# Designing an antibody Fv against a DUF503 domain-containing protein from Anaerolineae

Target (residues written without a prefix): MICVLECRFILPGCSSLKEKRSQVKPLINRLQREFNLSASEIDLQDIHDQAVIGCALISPDRVFMEKVMQRVVIFIEAYWKNMQLVDYKIEFY

Starting Fv (heavy chain H: and light chain L:, each numbered sequentially): VH: EVQLVESGGGLVQPGGSLRLSCAASGFTSNRYYVNWVRQAPGKGLEWVGFIYIRGTMTTTEYSTSVKGRFTISRDNSKNTLYLQMNSLRAEDTAVYYCARREFPPTRYFWGQGTLVTVSS VL: DIQMTQSPSSLSASVGDRVTITCRASSSRGINHWYQQKPGKAPKLLIYDASSLYSGVPSRFSGSGSGTDYTLTISSLQPEDFATYYCQQDLYDSTTFGQGTKLEIK

Backbone model:
């Protein structure tokens, strides 16, 4: 099975794509290292104050994958202060 | 005026069960943790577990000392959280606090605690 | 699982003293907070996110540190500061408190 988390963000006060990339890239790298998952910016790449980041896991264990994605949401919301999580969804394939 | 009030403490025999309540009033945030934290008489603070709430998402985490025995849940009204304690042991004797952390703005709130005594 | 070690476990000091309490985490993964607790009372947050002063807390309290080593400092001790102090390392899947530091009047 594949579990996908899609997270939509705003970046308050971010005024350029260069500034956006300097904020988004560290988050993606940290998510990959901390949670051992695939992560990438998957939409809104040309919008300087918004981002959509996708995370993905493959496992036979749906409950495990959902728990990991819930922990990702907690990590972002509680501990990643320079980006505001507006919305997310968790899907299984 | 916001309030957190724990209740449901009391005397229980080893192997027994007890359900604690954490009643919240006056809160408007839909993004928060509530931790259960206990303190044995004369001892330090020990984390028991938390429930994280973001809109309709709820997720729980537990310390290794209580995992499999304790369960955190929320009632249908969303105003009260529960700590269901099963297979109680003497070492579970403590004052139990609920502690709420909100995002954003960052706010912290603690209840007054409720005493649980596990004794023959 | 993060383990926390506070130092010292107890301390005697006089009003006006500068007091420093330290906290060492077994991992750099979490975020550090500091609490004050008086007998018979719930803990009160002093410092969150290692160095942010919580609303209503006097400016004589300060926090510093990163990674695994954190410090709470009281710049000029007041009579109401005699209490037990706890550090907390907080993470998305767990949290851990230090064992406490009892601060007593000399």
């Amino acid at each position: 099975m594949i579990c996908v988390l899609e997270c939509r963000f705003i970046l308050p006060g971010c005024s350029s794509l260069k500034e956006k990339r300097s904020q988004v890239k560290p988050l993606i790298n940290r998510l990959q290292r901390e949670f051992n998952l695939s992560a990438s910016e998957i939409d809104l790449q040309d919008i300087h104050d918004q981002a959509v980041i996708g995370c993905a896991l493959i496992s036979p264990d749906r409950v495990f994958m959902e728990k990991v994605m819930q922990r990702v949401v907690i990590f972002i919301e509680a501990y990643w202060k320079n980006m505001q999580l507006v919305d997310y969804k968790i899907e299984f394939y | 005026e916001v309030q957190l009030v724990e209740s449901g403490g009391g005397l229980v025999q080893p192997g027994g069960s007890l359900r604690l309540s954490c009643a919240a009033s006056g809160f408007t945030s839909n993004r928060y943790y509530v931790n259960w934290v206990r303190q044995a008489p004369g001892k330090g603070l020990e984390w028991v577990g938390f429930i994280y709430i973001r809109g309709t998402m709820t997720t729980t985490e537990y310390s290794t000392s209580v995992k499999g025995r304790f369960t955190i849940s929320r009632d249908n009204s969303k105003n009260t959280l529960y700590l269901q304690m099963n297979s109680l042991r003497a070492e579970d004797t403590a004052v139990y606090y609920c502690a709420r952390r909100e995002f954003p703005p960052t706010r912290y709130f603690w209840g007054q605690g409720t005493l649980v005594t596990v004794s023959s | 699982d993060i383990q926390m070690t506070q130092s010292p476990s107890s301390l005697s000091a006089s009003v006006g003293d500068r007091v420093t309490i330290t906290c060492r985490a077994s991992s750099s993964r979490g975020i550090n907070h500091w609490y004050q607790q008086k007998p018979g009372k719930a803990p009160k947050l002093l410092i969150y996110d290692a160095s942010s002063l919580y609303s209503g807390v006097p400016s004589r309290f300060s926090g510093s540190g990163s990674g695994t080593d954190y410090t709470l400092t009281i710049s000029s001790l007041q009579p109401e500061d005699f209490a037990t102090y706890y550090c907390q390392q907080d993470l998305y899947d767990s949290t851990t408190f230090g064992q406490g530091t009892k601060l007593e009047i000399k």

All structures and binding outcomes described here are computed predictions, and none has been measured.

## The light chain beside Y79 and E34

The first variant, L:D90F, leaves predicted binding about where it is in the starting design. In CDR-L3, the aspartate hydrogen-bonds to the target's Y79. Phenylalanine instead lies against A78 and Y79 and bonds to Y79 through the backbone. The new nonpolar contact seems to be an even trade, and the starting design remains the incumbent, the best design so far.

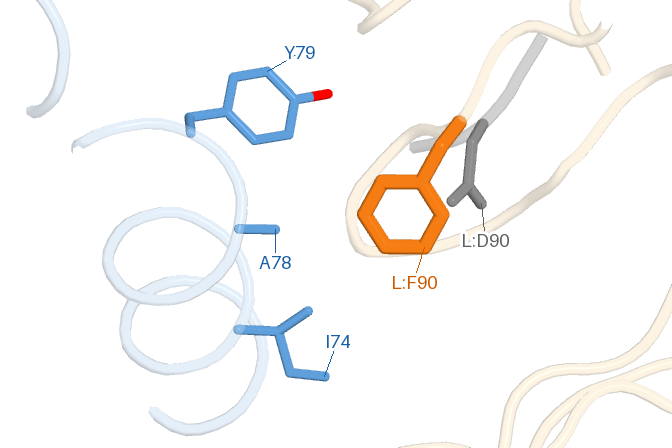
L:D90F is shown near I74, A78 and Y79, with the old side chain in gray, the new one in orange and target residues in blue. These views use one predicted model apiece and draw its polar contacts as dashes; the description keeps to bonds found in a majority of the models.

L:R29V yields a binder predicted to grip the target less firmly than the incumbent. This CDR-L1 arginine forms a salt bridge with E34, which valine can touch but cannot pair with. L:D90 gains a backbone hydrogen bond to Y79, but that apparently does not make up for the lost charge pair. The arginine stays.

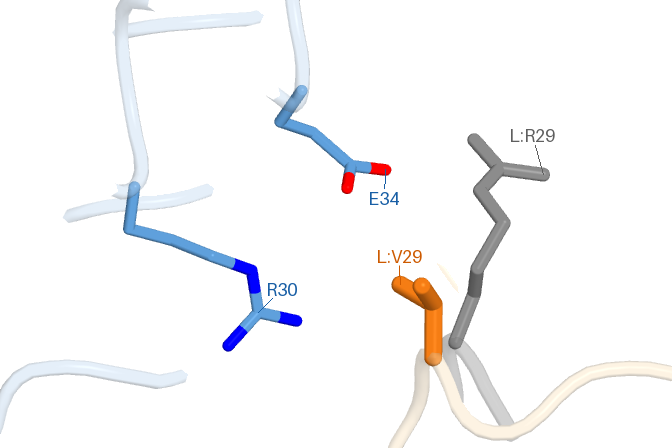
L:R29V is shown with the target's R30 and E34.

Set against the incumbent, L:I31E proves superior in predicted binding. Glutamate keeps the contact that isoleucine makes with Y79 and adds a salt bridge from CDR-L1 to K81. Elsewhere, L:L91 gains contact and a backbone hydrogen bond with Y79, and H:R31 settles against E77, while H:R54 loses its bond to the L85 backbone. Glutamate probably suits the site because its methylene groups can rest on a ring while its carboxylate reaches a lysine. This variant becomes the incumbent.

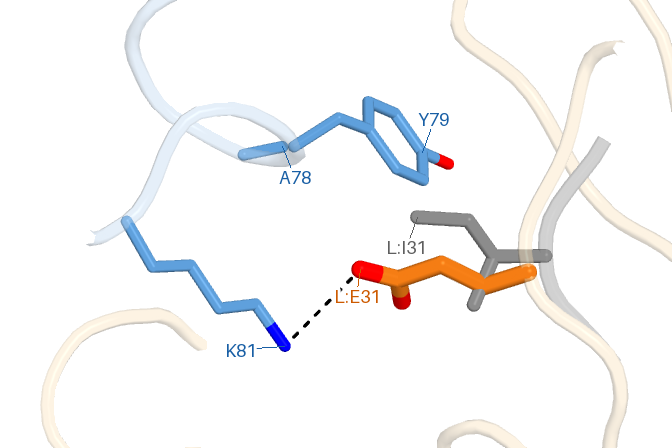
L:I31E is shown with the target's A78, Y79 and K81.

## The heavy chain around I74

H:T59N has no appreciable effect on predicted binding. In CDR-H2, threonine hydrogen-bonds to K67 and Q70 and touches I74. Asparagine keeps the K67 bond and the I74 contact and lies closer along K67, but the Q70 bond goes, as does the packing of L:L91 against Y79. Either small polar residue appears adequate, and threonine is retained.

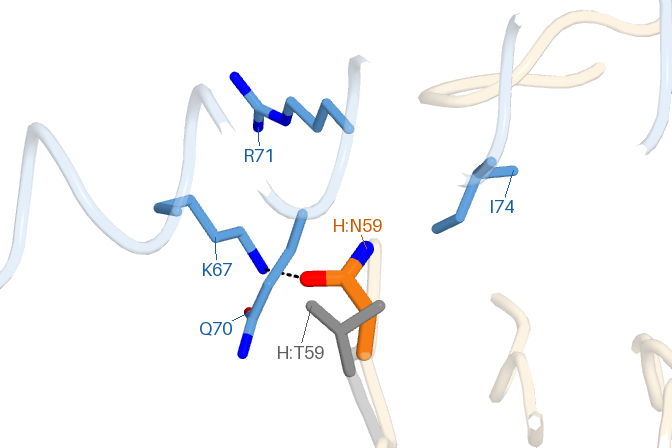
H:T59N is shown with the target's K67, Q70, R71 and I74.

What H:Y33T does is boost predicted binding. The CDR-H1 tyrosine touches I74 and Y79 and hydrogen-bonds to the latter, whereas threonine makes no lasting target contact. H:R54 regains its bond to the L85 backbone and rests against that residue, although the packing of H:R31 with E77 and of L:L91 with Y79 is lost. These contacts do not readily explain the gain; perhaps removing a bulky ring lets neighboring loops sit better. The substitution is carried forward.

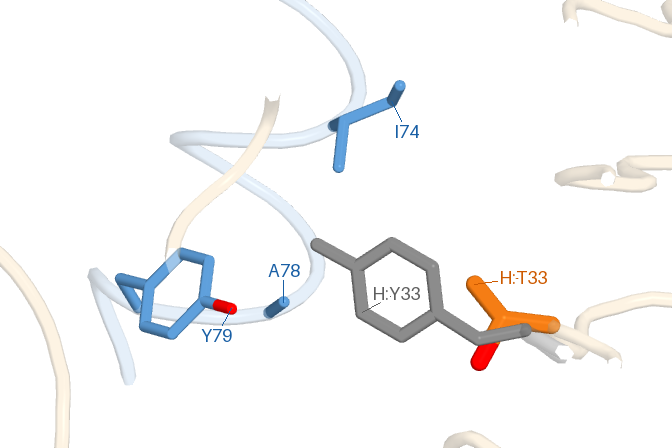
H:Y33T is shown with the target's I74, A78 and Y79.

## The charges at E34 and K81

L:R29K yields a binder expected to hold the target about as firmly as the incumbent. Lysine preserves the salt bridge to E34 and also lies against that residue. Taken with the valine result, this suggests that the position needs a positive charge, which either basic residue can supply. Arginine is kept.

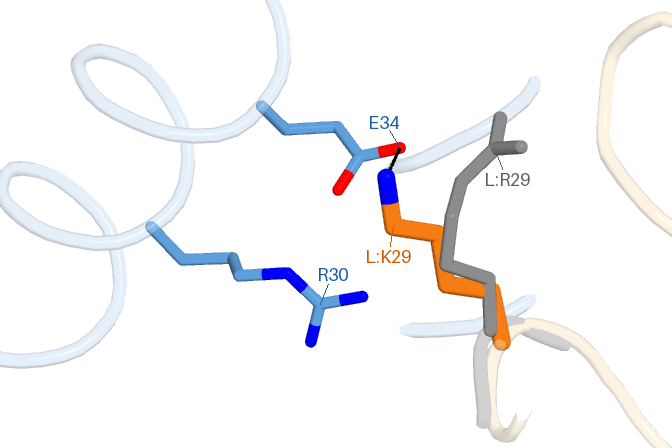
L:R29K is shown with the target's R30 and E34.

The double variant H:F103E/L:D49R is compared with the incumbent, and its predicted binding is far inferior. In CDR-H3, glutamate trades the phenylalanine's packing against E77 and A78 for a salt bridge to K81. In CDR-L2, arginine replaces an aspartate that pairs with K81, bringing two positive charges together. L:E31 also loses its bridge to K81, and H:R54 loses its L85 contact and its bond to the V86 backbone. Both lost packing and charge repulsion are plausible causes, but this variant cannot separate them. Neither substitution is kept.

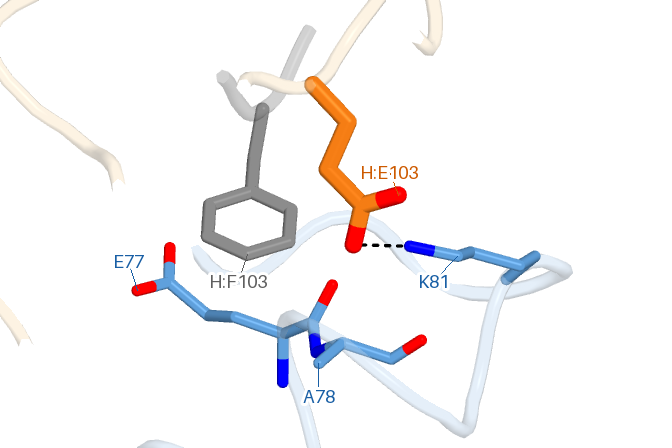
H:F103E, from the H:F103E/L:D49R variant, is shown with the target's E77, A78 and K81.

## CDR-H2 opposite I74 and E77

H:Y52W weakens predicted binding. Tyrosine rests on I74 and hydrogen-bonds to E77. Tryptophan covers more of the helix, touching V73, I74 and E77, but lacks that bond. H:R54 also loses contact with L85, and H:F103 with E77. The larger ring may disturb its neighbors while giving up a useful polar anchor, and tyrosine stays.

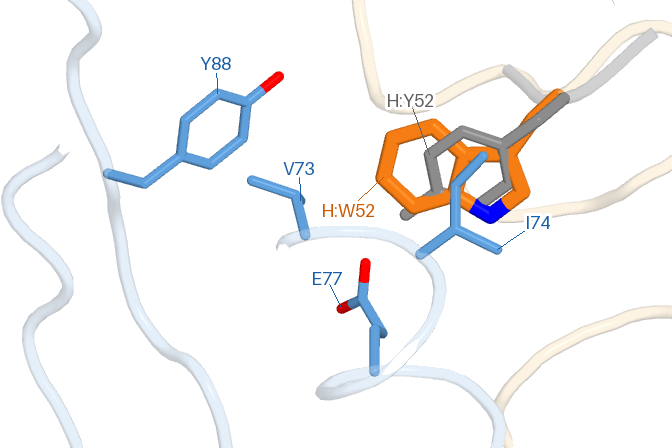
H:Y52W is shown with the target's V73, I74, E77 and Y88.

What H:Y52G does is sharply reduce predicted binding. Glycine removes both the ring that covers I74 and the hydroxyl that can bond to E77, and it makes the loop more flexible. The variant cannot be placed reliably on the target, so its contacts are unknown. With both a larger and a smaller residue faring worse, tyrosine appears well matched to this site and is retained.

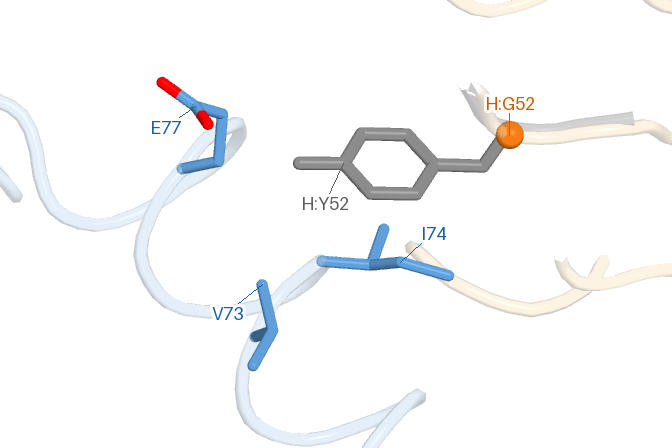
The H:Y52G variant is laid onto the incumbent's pose, with the target's V73, I74 and E77 drawn.

## CDR-H1 and CDR-L3 around I74, F75 and Y79

H:T33I/L:L91M yields a binder predicted to grip more firmly than the incumbent. Isoleucine at H:33 only grazes I74, where threonine makes no lasting contact. Methionine at L:91 keeps the leucine's backbone hydrogen bond to Y79 and adds packing against F75 and Y79. H:R31 returns to rest against E77, and H:R101 gains a bond to the A78 backbone. A flexible, nonpolar methionine is a natural partner for two aromatic rings, but neither substitution is tested alone, so the credit belongs to the pair. Both enter the incumbent.

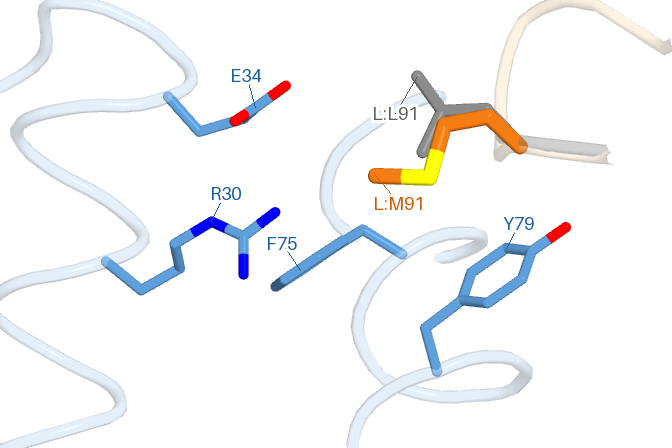
L:L91M, from the H:T33I/L:L91M variant, is shown with the target's R30, E34, F75 and Y79.

Set against this new incumbent, L:Y92N is far inferior in predicted binding. The CDR-L3 tyrosine hydrogen-bonds to E34 and nestles among E34, F35, R71, I74 and F75. Asparagine still touches I74 and F75, reaches Y79 and bonds to the R71 backbone, but it loses E34 and F35. L:D90 gains a backbone bond to Y79, while L:M91 loses its packing with both rings and H:R31 its packing with E77. A small amide probably cannot fill this largely nonpolar site or support the neighboring methionine. The tyrosine stays.

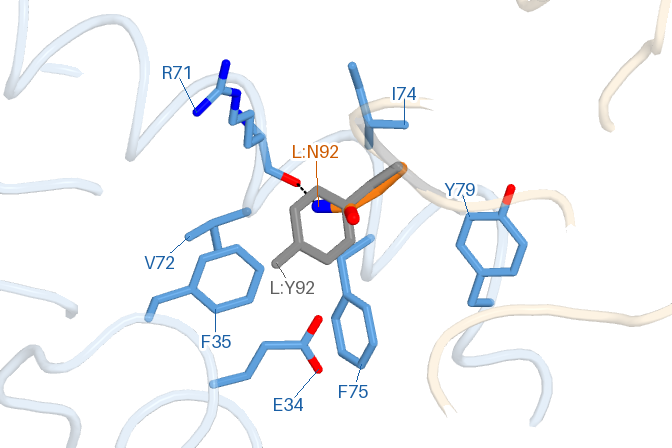
L:Y92N is shown with the target's E34, F35, R71, I74, F75 and Y79.

## The CDR-H3 loop

H:E102D/H:T106N has no clear effect on predicted binding. Neither acidic residue at H:102 engages the target consistently. Threonine at H:106 also stays clear, and asparagine merely brushes K81. The pair changes little at the interface and is not adopted.

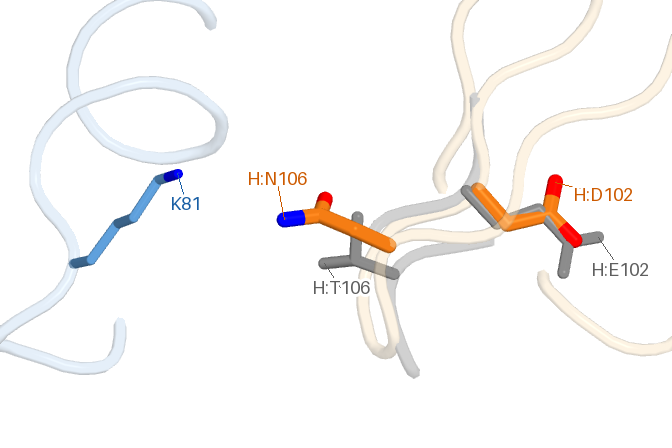
H:E102D/H:T106N is shown with the target's K81.

What H:E102D does alone is leave predicted binding much as it was. It shortens the side chain by one methylene group and preserves the charge, and neither form has a stable target partner. The incumbent keeps its glutamate.

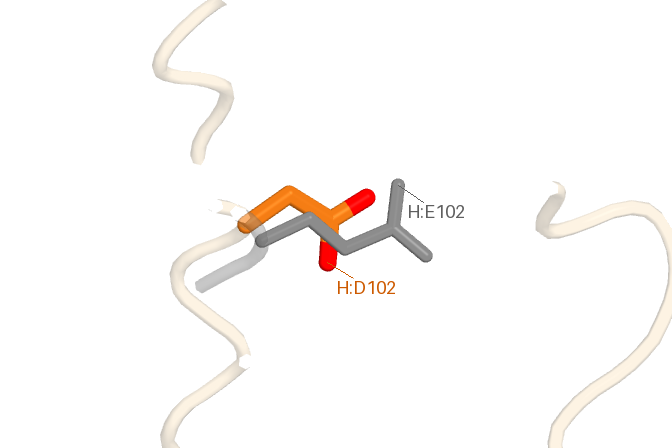
H:E102D is shown with no target residue near enough to draw.

H:T106N alone yields a binder expected to grip about as firmly as the incumbent. Here neither threonine nor asparagine holds a target contact. The two single variants indicate that the double variant does not conceal a gain canceled by a loss. Threonine stays.

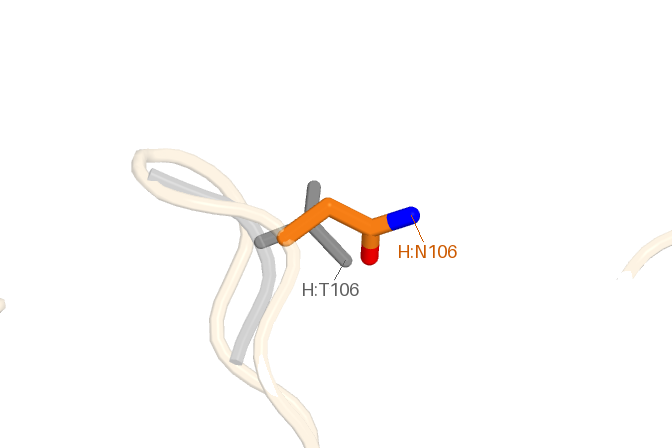
H:T106N is shown with no target residue within drawing range.

When H:F103N is set against the incumbent, its predicted binding is inferior. Phenylalanine lies against E77 and A78, whereas asparagine only skims these residues and K81. H:R101 gains contact and a hydrogen bond with Y79, and H:R54 shifts onto E77, but H:R54 leaves L85 and H:Y52 loses packing with V73 and E77. The ring seems to provide coverage of the helix that a small polar group cannot, consistent with the earlier variant containing H:F103E. Phenylalanine is retained.

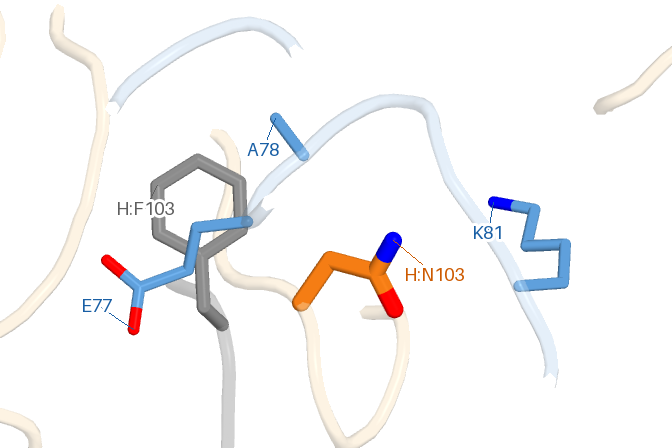
H:F103N is shown with the target's E77, A78 and K81.

## CDR-H2 along the helix

H:Y52S/H:T59D greatly weakens predicted binding. Serine makes only glancing contact with I74, giving up the tyrosine's packing across V73, I74 and E77 and its bond to E77. Aspartate forms a salt bridge with R71 but abandons the threonine's bonds to K67 and Q70 and its I74 contact. Neighbors rearrange too: H:R54 trades L85 for V73 and a bond to Y88, H:M57 reaches I74, H:F50 leaves it, and H:R31 loses packing with E77. The glycine result makes the missing tyrosine a likely contributor, although the aspartate's share is unknown. Neither substitution is kept.

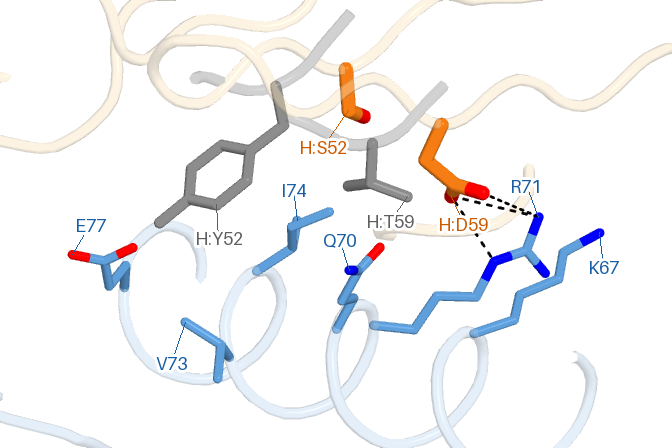
H:Y52S/H:T59D is shown with the target's K67, Q70, R71, V73, I74 and E77.

## Other positions in CDR-L3 and CDR-H3

What L:T95S does is leave predicted binding essentially unchanged. It removes a methyl group from a CDR-L3 position where neither residue engages the target. H:Y52 loses its packing with E77, with no evident cost, and the incumbent stands.

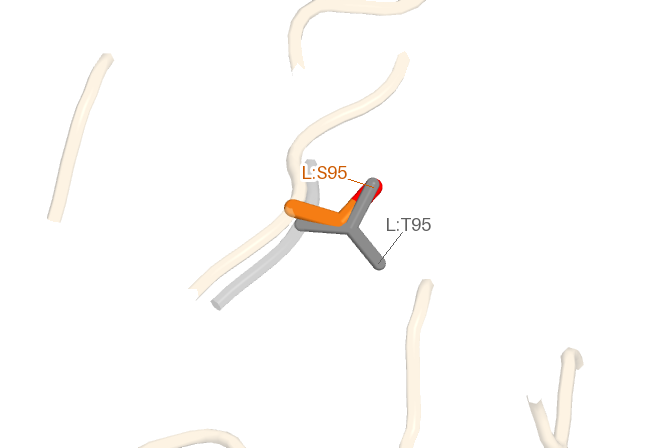
L:T95S is shown with no target residue close enough to draw.

H:P105I yields a binder predicted to hold the target about as firmly as the incumbent. Replacing proline frees the CDR-H3 backbone somewhat, but neither side chain keeps contact with the target. H:R31 loses its packing with E77, again without a clear penalty. Proline is retained.

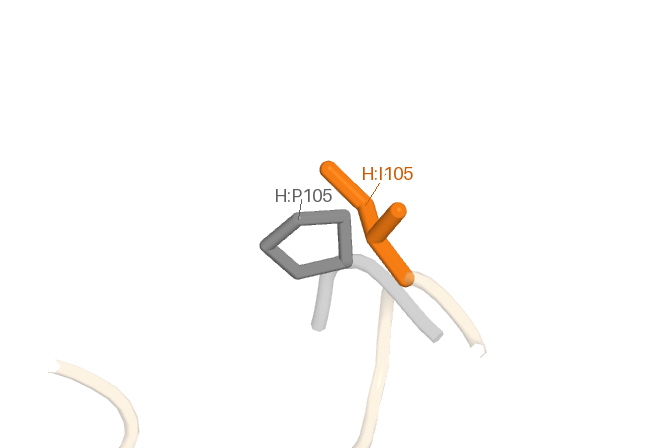
H:P105I is shown with no target residue nearby to draw.

## What this target wants from a binder

The best design overall is the incumbent established by H:T33I/L:L91M. It differs from the start by H:Y33I, L:I31E and L:L91M, is predicted to bind far better, and has a confidently modeled interface.

Final Fv: VH: EVQLVESGGGLVQPGGSLRLSCAASGFTSNRYIVNWVRQAPGKGLEWVGFIYIRGTMTTTEYSTSVKGRFTISRDNSKNTLYLQMNSLRAEDTAVYYCARREFPPTRYFWGQGTLVTVSS VL: DIQMTQSPSSLSASVGDRVTITCRASSSRGENHWYQQKPGKAPKLLIYDASSLYSGVPSRFSGSGSGTDYTLTISSLQPEDFATYYCQQDMYDSTTFGQGTKLEIK

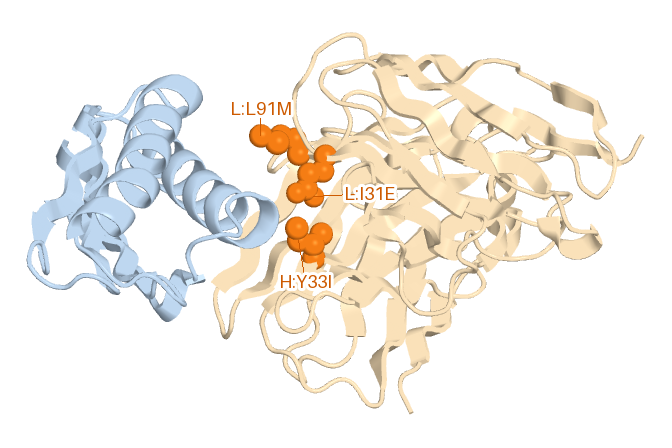
The final complex is shown with the target in pale blue, the binder in pale orange and the side chains that differ from the start as orange spheres.

The predictions favor aromatic coverage of the helical surface around I74. Tyrosine at H:52 spans V73, I74 and E77, tyrosine at L:92 fills the site between E34, F35, R71, I74 and F75, and each also bonds to a target glutamate. Phenylalanine at H:103 covers E77 and A78. Methionine at L:91, against F75 and Y79, is favored in combination with isoleucine at H:33.

Around this core, the predictions favor complementary charges: arginine or lysine at L:29 for E34, and glutamate at L:31 for K81, which also pairs with L:D49. A small polar residue at H:59 serves K67. The modeled salt bridges from H:R31 and H:R54 to E77, and from H:E61 to K67 and R71, follow the same pattern, although those binder positions are not varied.

The predictions argue against shrinking the three key aromatic residues, removing the positive charge at L:29 and, less certainly, placing a positive charge beside K81. Extra bulk is no guarantee of gain, since tryptophan does worse than tyrosine at H:52, and threonine does better than tyrosine at H:33. The substitutions tried at H:102, H:105, H:106 and L:95, which have little or no target contact, leave expected binding about the same.